Engineer: The target is the Peptidase A2 domain-containing protein from candidate division MSBL1, possibly just one domain of it: MDYDKDYFSKKPAPFLEVEISDPKSIQTTSEDAILDSGSFISTIPPHIAEELPLTIRGNPIPIYGELKETVYVCLSFLEFSFYKRIALWKLPKGHAVIGRDILNELKVVLDGKNFNFEIIDC

The starting nanobody, numbered sequentially along its chain: QVQLQESGGGLVQPGGSLRLSCAASGSIISSYLTGWYRQPPGKQREWVATIRRDGSTAYADSVKGRFAISRDNAKNTVYLQMNDLKPEDTAVYYCNANRRGDRSWGQGTQVTVSS

Folding the sequences together gives this model.
């Protein structure tokens, strides 16, 4: 899979298209997500909760000193599906983040020299 | 920046059909997640349909089986074929292009379904 080569003015980054759904609904939406091993939790932009009937779950969690609501979702990409409690977070670009809550269940190869990546197995 | 222009809206009787077009300029539309949204009178904007980069599609339950989203890469255009229109389909329809969470919207086209 190729890195997105236009992210932050030619700082290529590992993006992939993900599907997001409420676990109790068949409605889905799509979003671009960055693979980010520096994030302890996966995130989606809050406007997705306006597009889907997502269930707010549990107590808000602190991220950089601010409490963020969490939602229980099915997050899918390639052949994989993950049922996770993830954070609603508005990044400047509005994309999603695949954090260590998901990445630690995968084998991922980041080939920064060739600007590609591979997700080998779950 | 991708720029989007919707067209094809109008007044139609219940049971009728319309085809909306979303012409893109300034970038290649197939490099985006693209979709249609609508805003009924006095209501919030709602998702209608999505076409993904690989050409796969998704639909809101309220339009499944009646609406079809498609893309013509040679014309840099996304379409929404709307069949069996109902009064509740009355709305301003917006095209949306999303890349890396960076969203672009068209100006909208009015669809009115009335007897």
């Amino acid at each position: 899979m190729d890195y997105d080569k236009d992210y932050f003015s030619k700082k290529p980054a590992p993006f992939l298209e993900v599907e997001i759904s409420d676990p109790k609904s068949i409605q889905t939406t799509s979003e671009d997500a960055i693979l980010d091993s520096g994030s302890f939790i996966s995130t989606i932009p809050p406007h997705i909760a306006e597009e889907l009937p997502l269930t707010i779950r549990g107590n808000p969690i602190p991220i950089y000193g601010e409490l963020k609501e969490t939602v229980y979702v099915c997050l899918s990409f390639l052949e994989f599906s993950f049922y996770k409690r993830i954070a609603l977070w508005k990044l400047p670009k509005g994309h999603a983040v695949i954090g260590r809550d998901i990445l630690n269940e995968l084998k991922v190869v980041l080939d920064g020299k060739n600007f590609n990546f591979e997700i080998i197995d779950c | 920046q991708v720029q989007l222009q919707e067209s094809g809206g109008g007044l139609v009787q219940p049971g009728g059909s319309l085809r909306l077009s979303c012409a893109a300029s300034g970038s290649i539309i197939s490099s985006y997640l693209t979709g249609w949204y609508r805003q009924p009178p006095g209501k919030q904007r709602e998702w209608v349909a999505t076409i993904r980069r690989d050409g796969s599609t998704a639909y809101a339950d309220s339009v499944k089986g009646r609406f079809a989203i498609s893309r013509d890469n040679a014309k840099n255009t996304v379409y929404l074929q709307m069949n069996d229109l109902k009064p509740e389909d009355t709305a301003v329809y917006y095209c949306n292009a999303n890349r890396r969470g960076d969203r672009s919207w068209g100006q909208g086209t009015q669809v009115t379904v009335s007897s």

Analyst: All structures and binding outcomes here are predictions from modeled complexes, not measurements.

Engineer: The first candidate has tyrosine in place of Arg100 and threonine in place of Gly101, in the nanobody's CDR3. The starting design has no reliable pose, so their contacts are unknown. Is this a predicted upgrade for binding?

Analyst: No, it's a predicted downgrade. The candidate can't be placed reliably either, so no contacts explain the difference. The starting design remains the reference, the design to beat.

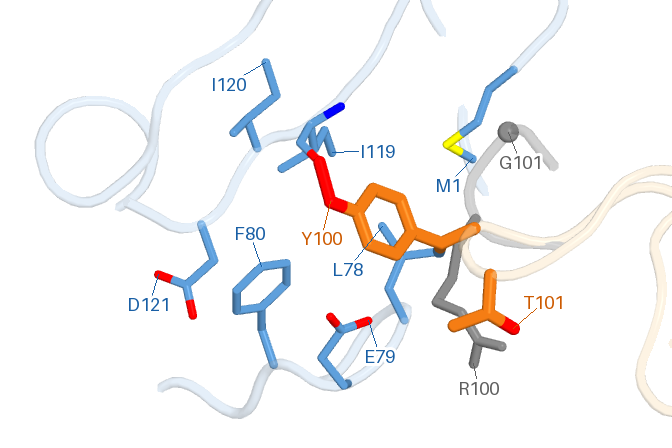
Tyrosine and threonine in place of Arg100 and Gly101, with the old binder overlaid on the new pose near target Leu78, Glu79 and Phe80; old side chains are gray, new ones orange and target residues blue. Dashes in these pictures mark polar contacts in a single prediction; the text counts only contacts that most of the models share.

Engineer: Would lysine in place of Arg99, another CDR3 residue with unknown contacts, tighten or loosen the predicted grip?

Analyst: Tighten it, and this becomes the reference. A defined pose emerges, with Lys99 grazing target Asp32. Both side chains are positive, and so faint a contact doesn't explain the gain.

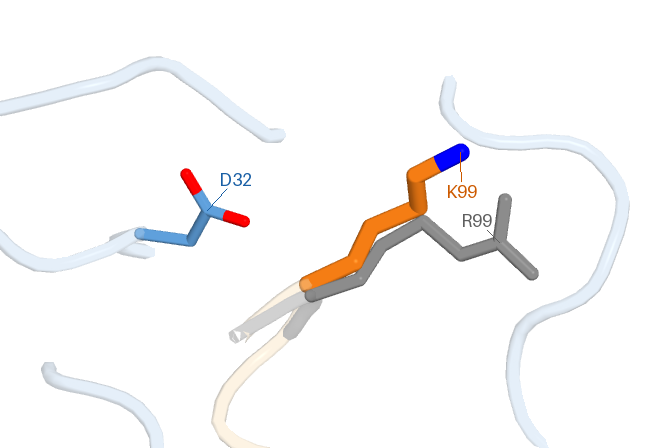
Lysine in place of Arg99, with target Asp32.

Engineer: Leu33 in CDR1 rests against the target's strand residues Glu17, Ser30 and Glu31. Give a verdict on asparagine in place of Leu33: tighter, looser or the same?

Analyst: Much looser, by prediction, and the pose becomes uncertain. Even polar target residues have carbon atoms to nestle against, and leucine probably covers them better than a polar amide does.

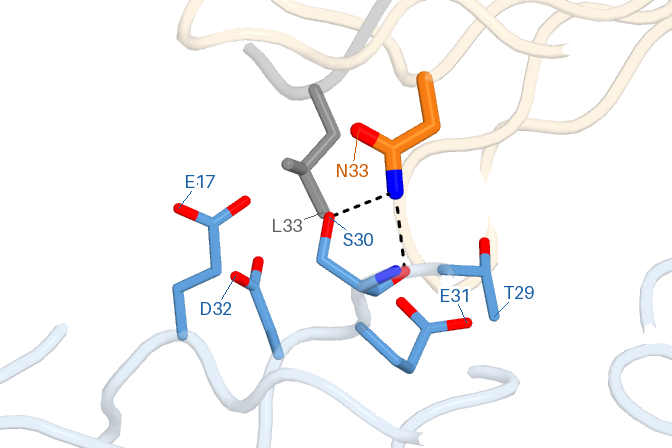
Asparagine in place of Leu33, with target Glu17, Ser30 and Glu31.

Engineer: Asn98 in CDR3 hydrogen-bonds to target Glu31. True or false: tyrosine in place of Asn98 strengthens predicted binding.

Analyst: False; predicted binding gets far weaker, with no dependable pose. A rigid ring may be unable to put its hydroxyl where the amide meets the target's carboxylate.

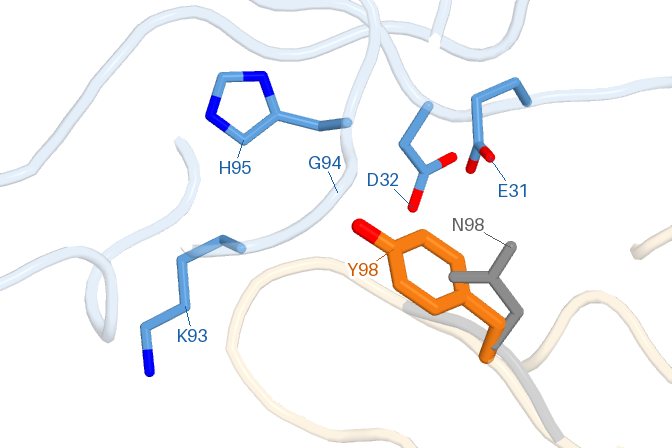
Tyrosine in place of Asn98, overlaid on the earlier pose near target Glu31 and Asp32.

Engineer: Gly101 brushes target Glu31, Asp32 and the loop from Lys93 to His95. Is leucine in place of Gly101 an upgrade?

Analyst: No, it's a large predicted downgrade, and the nanobody no longer settles into a clear position. Glycine permits backbone shapes that leucine resists, which may matter in this version of CDR3.

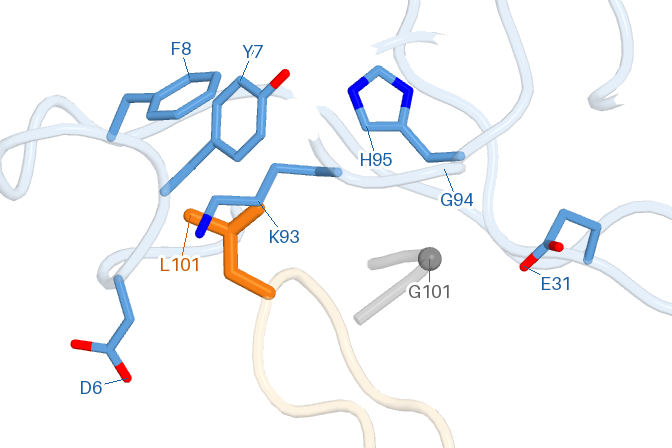
Leucine in place of Gly101, overlaid on the earlier pose near target Glu31, Lys93 and His95.

Engineer: Now take lysine in place of Tyr59, tyrosine in place of Asp102 and glycine in place of Arg103. Tyr59 in CDR2 skims target Gln27. In CDR3, Asp102 shares a backbone hydrogen bond with target Lys93, while Arg103 leans on and hydrogen-bonds to target His47. Would these tighten or loosen the grip?

Analyst: Loosen it greatly, the prediction says, leaving no trustworthy pose. Glycine can't replace arginine's side-chain contacts, but any of the changes could contribute.

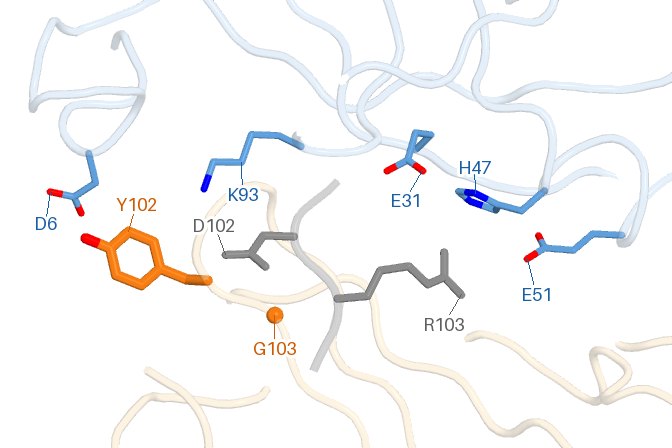
Glycine in place of Arg103 and tyrosine in place of Asp102, overlaid on the earlier pose near target His47 and Lys93.

Engineer: What's the verdict on isoleucine in place of Leu33 with lysine in place of Asn98? Leu33 lies against target Glu17, Ser30 and Glu31, and Asn98 hydrogen-bonds to that same Glu31.

Analyst: Tighter, as modeled, and both changes enter the reference. Ile33 keeps leucine's partners. Lys98 lies along target Glu31, forms salt bridges with it and with Glu51 on a target helix, and hydrogen-bonds to the backbone of target Ser30. The nanobody's Arg103 also gains a salt bridge to target Glu50. A flexible positive chain plausibly suits this acidic patch, though neither change is tested alone.

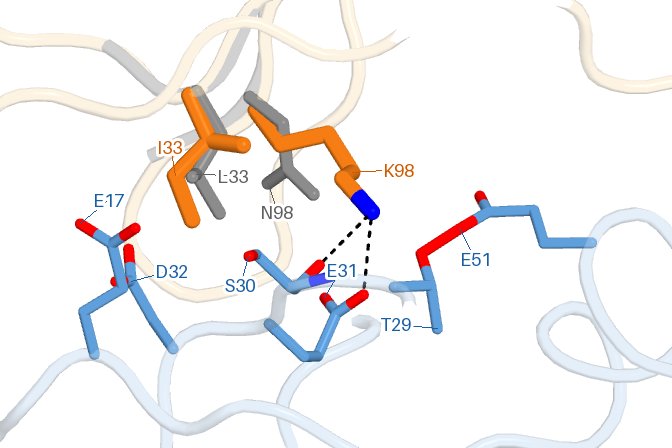
Isoleucine in place of Leu33 and lysine in place of Asn98, with target Glu17, Ser30, Glu31 and Glu51.

Engineer: In CDR2, Arg52 sits against target Glu19 and Ser30, forming a salt bridge with Glu19 and hydrogen bonds with Thr28 and Ser30. Ala58 just reaches target Thr28. True or false: leucine in place of Arg52 with aspartate in place of Ala58 strengthens binding.

Analyst: False; predicted binding is far weaker and the pose is unresolved. Leucine can't make arginine's polar bonds, and aspartate adds negative charge facing an acidic surface. Either could hurt.

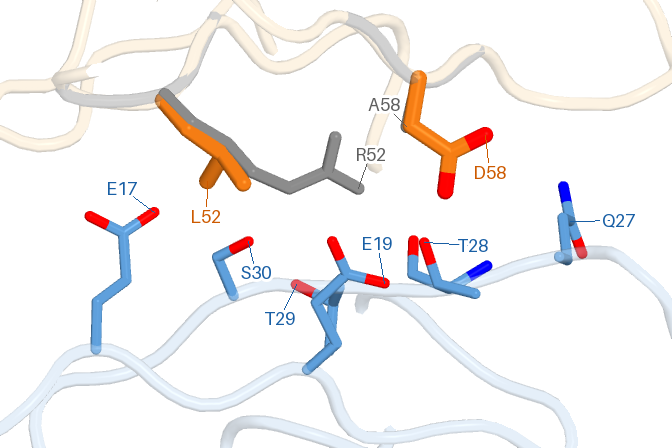
Leucine in place of Arg52 and aspartate in place of Ala58, overlaid on the earlier pose near target Glu19, Thr28 and Ser30.

Engineer: Consider proline in place of Ile33, histidine in place of Arg52 and leucine in place of Lys98. The old residues all meet target Ser30, and between them its neighboring glutamates. Is that an upgrade?

Analyst: No, it's a steep predicted downgrade, without a credible pose. Histidine is shorter than arginine and mostly neutral, leucine is uncharged, and proline restricts the backbone. Lost charge pairing is a likely factor, but the effects can't be separated.

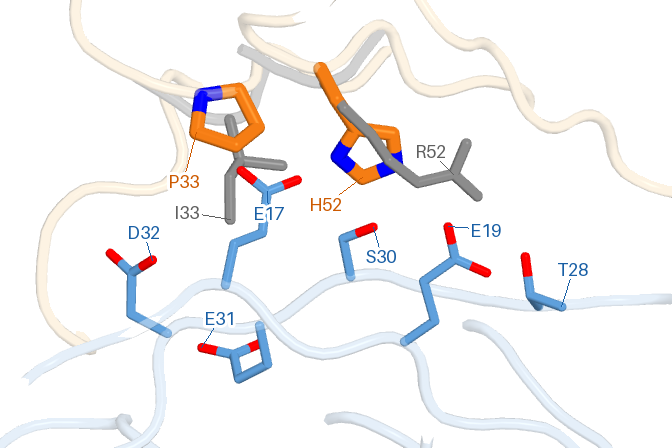
Histidine in place of Arg52 and proline in place of Ile33, overlaid on the earlier pose near target Glu17, Glu19 and Ser30.

Engineer: Would serine in place of Ala58, at the edge of target Thr28, tighten or loosen the grip?

Analyst: Neither, likely; predicted binding is about the same, so the reference keeps alanine. Ser58 hydrogen-bonds to target Thr28, but that may only repay the cost of giving up bonds to water.

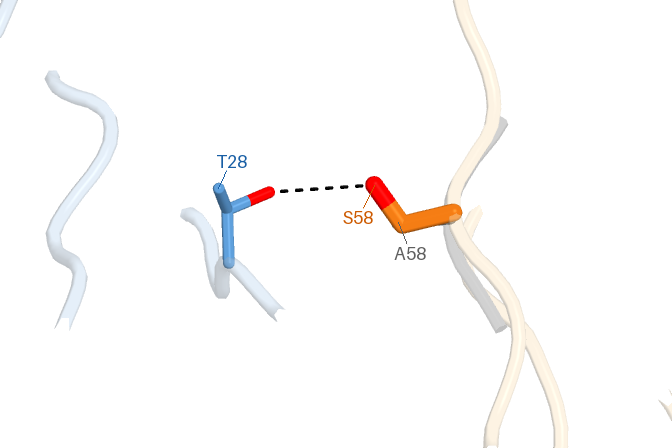
Serine in place of Ala58, with target Thr28.

Engineer: Arg100 lies against the target's loop at Asp4, Asp6 and Tyr7, pairs its charge with Asp4, and hydrogen-bonds through its backbone to target Asp32. Gly101 skims target Lys93 to His95. Your verdict on aspartate in place of Arg100 with asparagine in place of Gly101?

Analyst: Looser in the prediction, with a different pose. Asp100 hydrogen-bonds to target Thr28 but sits near the like charge of target Glu19, which Asn101 also contacts. Reversing the charge probably suits this acidic face poorly, though asparagine may share the blame.

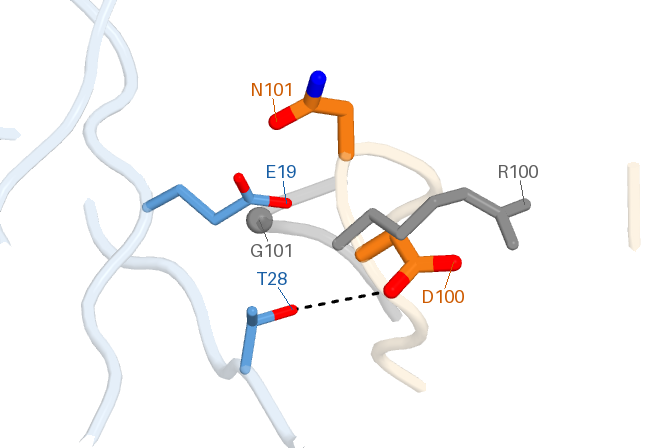
Aspartate and asparagine in place of Arg100 and Gly101, with the old binder overlaid on the new pose near target Glu19 and Thr28.

Engineer: Arg53 in CDR2 forms salt bridges with target Glu17 and Asp32. Ile33 covers target Glu17, Ser30 and Glu31, and Arg100 holds the target's Asp4 loop. True or false: valine in place of Ile33, proline in place of Arg53 and serine in place of Arg100 strengthen binding.

Analyst: False; predicted binding falls sharply and the nanobody docks differently. Val33 meets target Gln27 and Glu51, Pro53 meets target Gln27, and Ser100 hydrogen-bonds to target Glu19. Losing the arginines' salt bridges may unseat the earlier arrangement, but no single change is isolated.

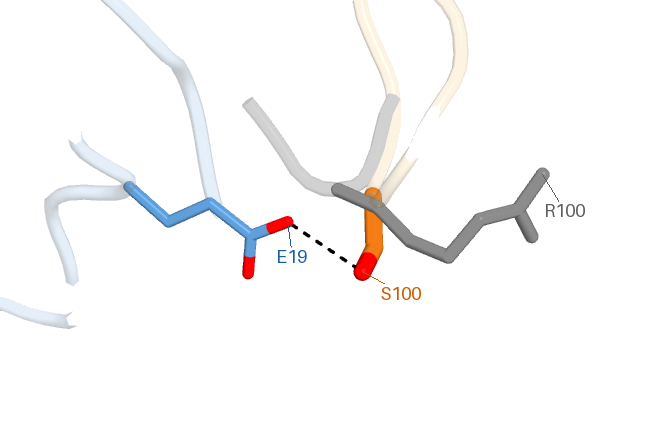
Serine in place of Arg100, with the old binder overlaid on the new pose near target Glu19.

Engineer: Is tyrosine in place of both Ile33 and Gly101 an upgrade? Ile33 sits on the target's strands, while Gly101 only grazes its Lys93 loop.

Analyst: No, it's a predicted downgrade. The pose shifts, with Tyr33 against target Thr29 and Ser30, and Tyr101 touching target Lys93 and hydrogen-bonding to target Asp4. Despite some new packing elsewhere, the nanobody's Tyr37 and Trp47 lose target Glu51, and Arg52 loses its bond to target Thr28. The ring at 33 may push the interface out of register.

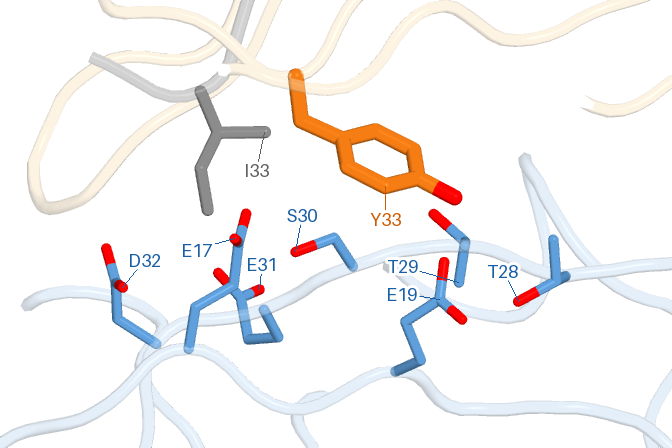
Tyrosine in place of Ile33, with target Glu17, Thr29, Ser30 and Glu31.

Engineer: What about glycine in place of Arg100 with tyrosine in place of Gly101? Arg100 engages the target's Asp4 loop and Asp32, and Gly101 lightly meets its Lys93 loop. Would that tighten or loosen the grip?

Analyst: Tighten it, by prediction, and the pair joins the reference. In a shifted pose, Gly100 keeps the backbone bond to target Asp32, and Tyr101 nestles against target Phe15, Lys93 and His95. Lys99 takes over the salt bridge to target Asp4. Arg103 trades target His47 and Glu50 for Glu31, and Lys98 loses target Glu51. Glycine at 100 may supply the flexibility to seat a ring at 101, which could explain why large residues there fare badly beside Arg100.

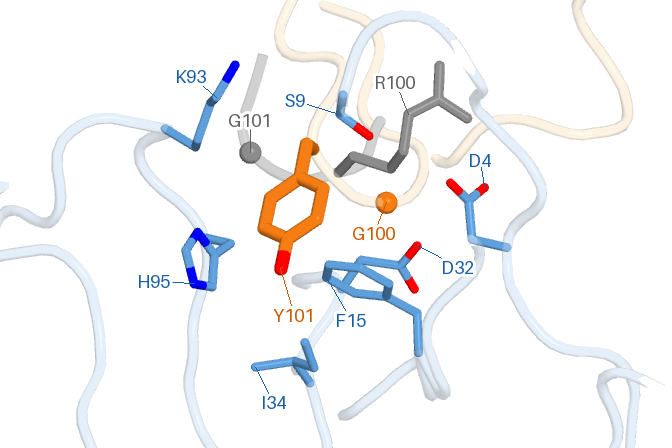
Glycine in place of Arg100 and tyrosine in place of Gly101, with target Phe15, Asp32, Lys93 and His95.

Engineer: Lys98 still lies along target Glu31, pairs with its charge and bonds to the backbone of target Ser30. Give a verdict on phenylalanine in place of Lys98.

Analyst: Looser, as modeled. Phe98 retains the packing against target Glu31 but makes neither polar bond, and Arg52's added contact with target Glu17 doesn't compensate. This single change suggests that lysine's charged tip matters.

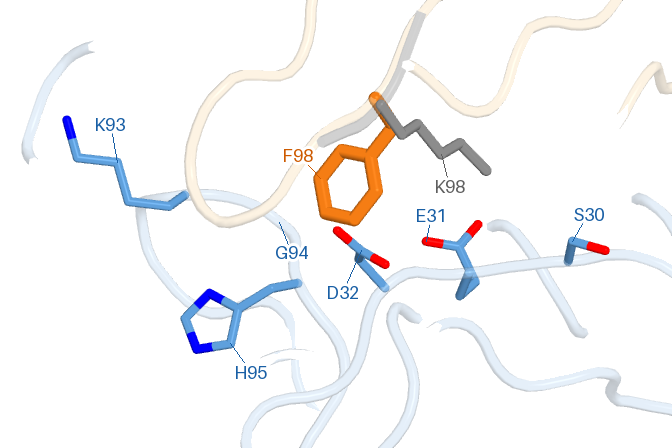
Phenylalanine in place of Lys98, with target Ser30 and Glu31.

Engineer: Ile33 now covers target Glu17 and Ser30 through Asp32, while Arg52 bonds to target Glu19, Thr28 and Ser30. True or false: glutamate in place of Ile33 with alanine in place of Arg52 strengthens binding.

Analyst: False; predicted binding is much weaker, and no convincing pose remains. Glutamate would face the target's carboxylates, while alanine removes a countercharge. Both probably cost something.

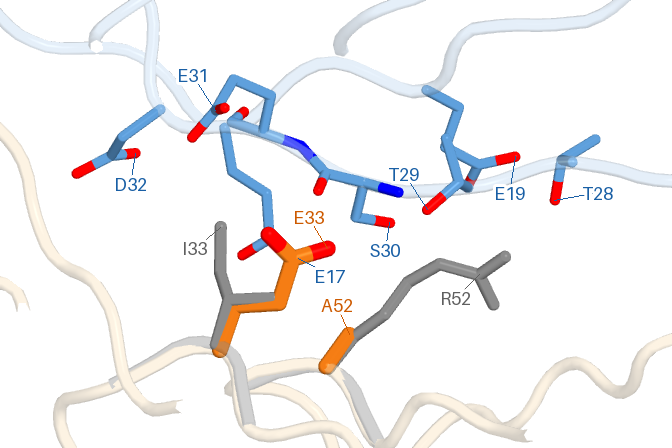
Glutamate in place of Ile33 and alanine in place of Arg52, overlaid on the earlier pose near target Glu17, Glu19 and Glu31.

Engineer: Is asparagine in place of Ile33 with tryptophan in place of Tyr101 an upgrade? Ile33 has those same strand contacts, and Tyr101 rests against target Phe15, Lys93 and His95.

Analyst: No, it's a large predicted downgrade, with the placement in doubt. Asparagine at 33 is already damaging alone in an earlier candidate, so this says little about tryptophan.

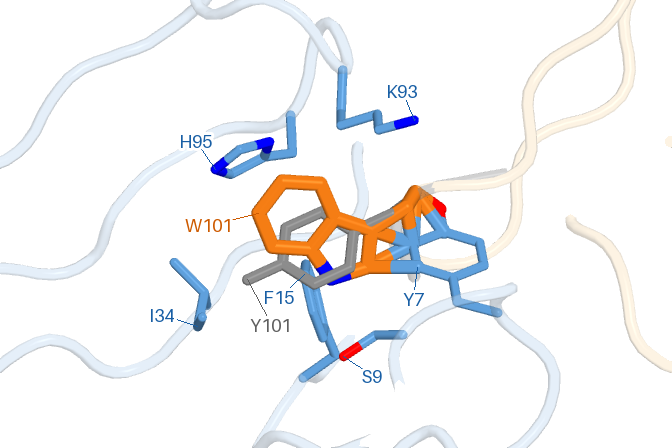
Tryptophan in place of Tyr101, with target Phe15, Lys93 and His95.

Engineer: In CDR2, take isoleucine in place of Thr50, serine in place of Asp54 and serine in place of Ala58. Thr50 brushes target Thr29 and Ser30, Asp54 has no lasting contact, and Ala58 grazes target Thr28. Would these tighten or loosen the grip?

Analyst: Tighten it, the prediction says, and all three go into the reference. Ile50 settles against target Ser30, Ser58 hydrogen-bonds to target Thr28, and Ser54 makes no steady contact. Elsewhere, Ile33, Arg52 and Arg103 give up some contact. Since Ser58 alone makes little difference earlier, the gain may come from fuller packing at 50 or less negative charge at 54.

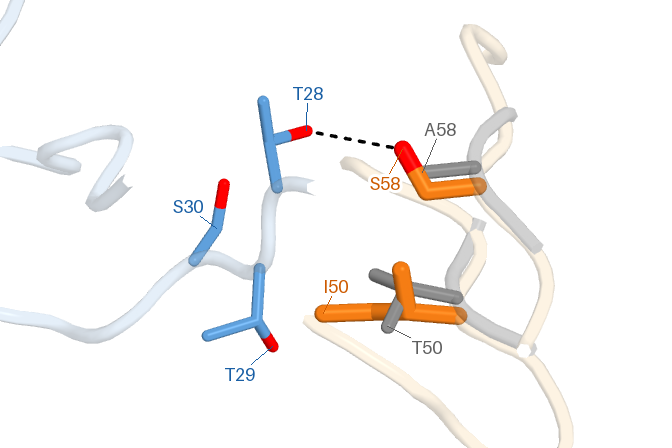
Isoleucine in place of Thr50 and serine in place of Ala58, with target Thr28, Thr29 and Ser30.

Engineer: Arg52 contacts target Glu17, Glu19, Thr28 and Ser30, and Gly100 bonds through its backbone to target Asp32. Your verdict on asparagine in place of Arg52 with lysine in place of Gly100?

Analyst: Far looser, by prediction. Asn52 touches and hydrogen-bonds only to target Glu17. Lys100 keeps the backbone bond and meets target Phe15. Lys98 and Arg103 regain target Glu51 and His47, but Ile50, Ser58 and Lys99 lose their holds. Asparagine is probably too short to span arginine's partners, and losing glycine may also hurt.

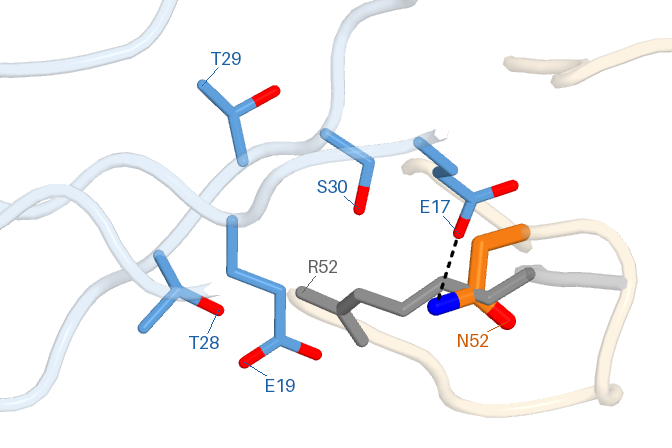
Asparagine in place of Arg52, with target Glu17, Glu19, Thr28 and Ser30.

Engineer: Which design comes out best overall?

Analyst: The reference carrying Ile33, Ile50, Ser54, Ser58, Lys98, Lys99, Gly100 and Tyr101. It has a confidently modeled interface and is predicted to bind far better than the start: QVQLQESGGGLVQPGGSLRLSCAASGSIISSYITGWYRQPPGKQREWVAIIRRSGSTSYADSVKGRFAISRDNAKNTVYLQMNDLKPEDTAVYYCNAKKGYDRSWGQGTQVTVSS

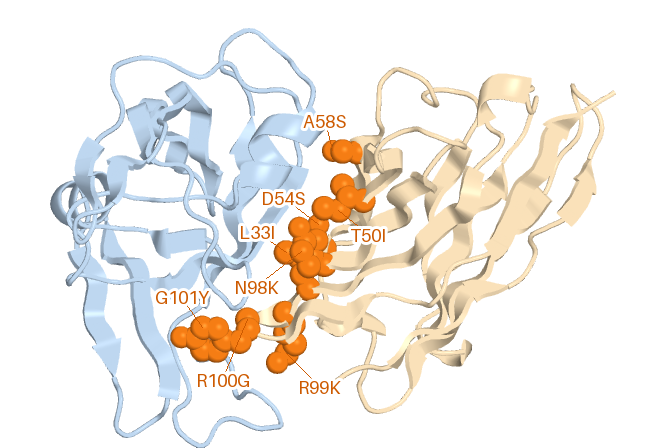
The whole final complex, with the target pale blue, the binder pale orange and side chains that differ from the start as orange spheres.

Engineer: What does this target want from a binder?

Analyst: The predictions favor long, positive side chains facing its acidic residues. The nanobody's Arg52 pairs with target Glu19, Arg53 with target Glu17 and Asp32, Lys98 and Arg103 with target Glu31, and Lys99 with target Asp4.

They also favor medium-sized aliphatic residues at 33 and 50 over target Ser30, and glycine at 100 followed by tyrosine against target Phe15, Lys93 and His95. The framework helps, with Tyr37 and Trp47 meeting target Glu51.

They disfavor asparagine at 33, aromatic rings at 98, and leucine at 101 beside Arg100. With less certainty, because those changes come in combinations, they argue against replacing Arg52, putting a ring at 33, or adding negative charge to this face of the nanobody.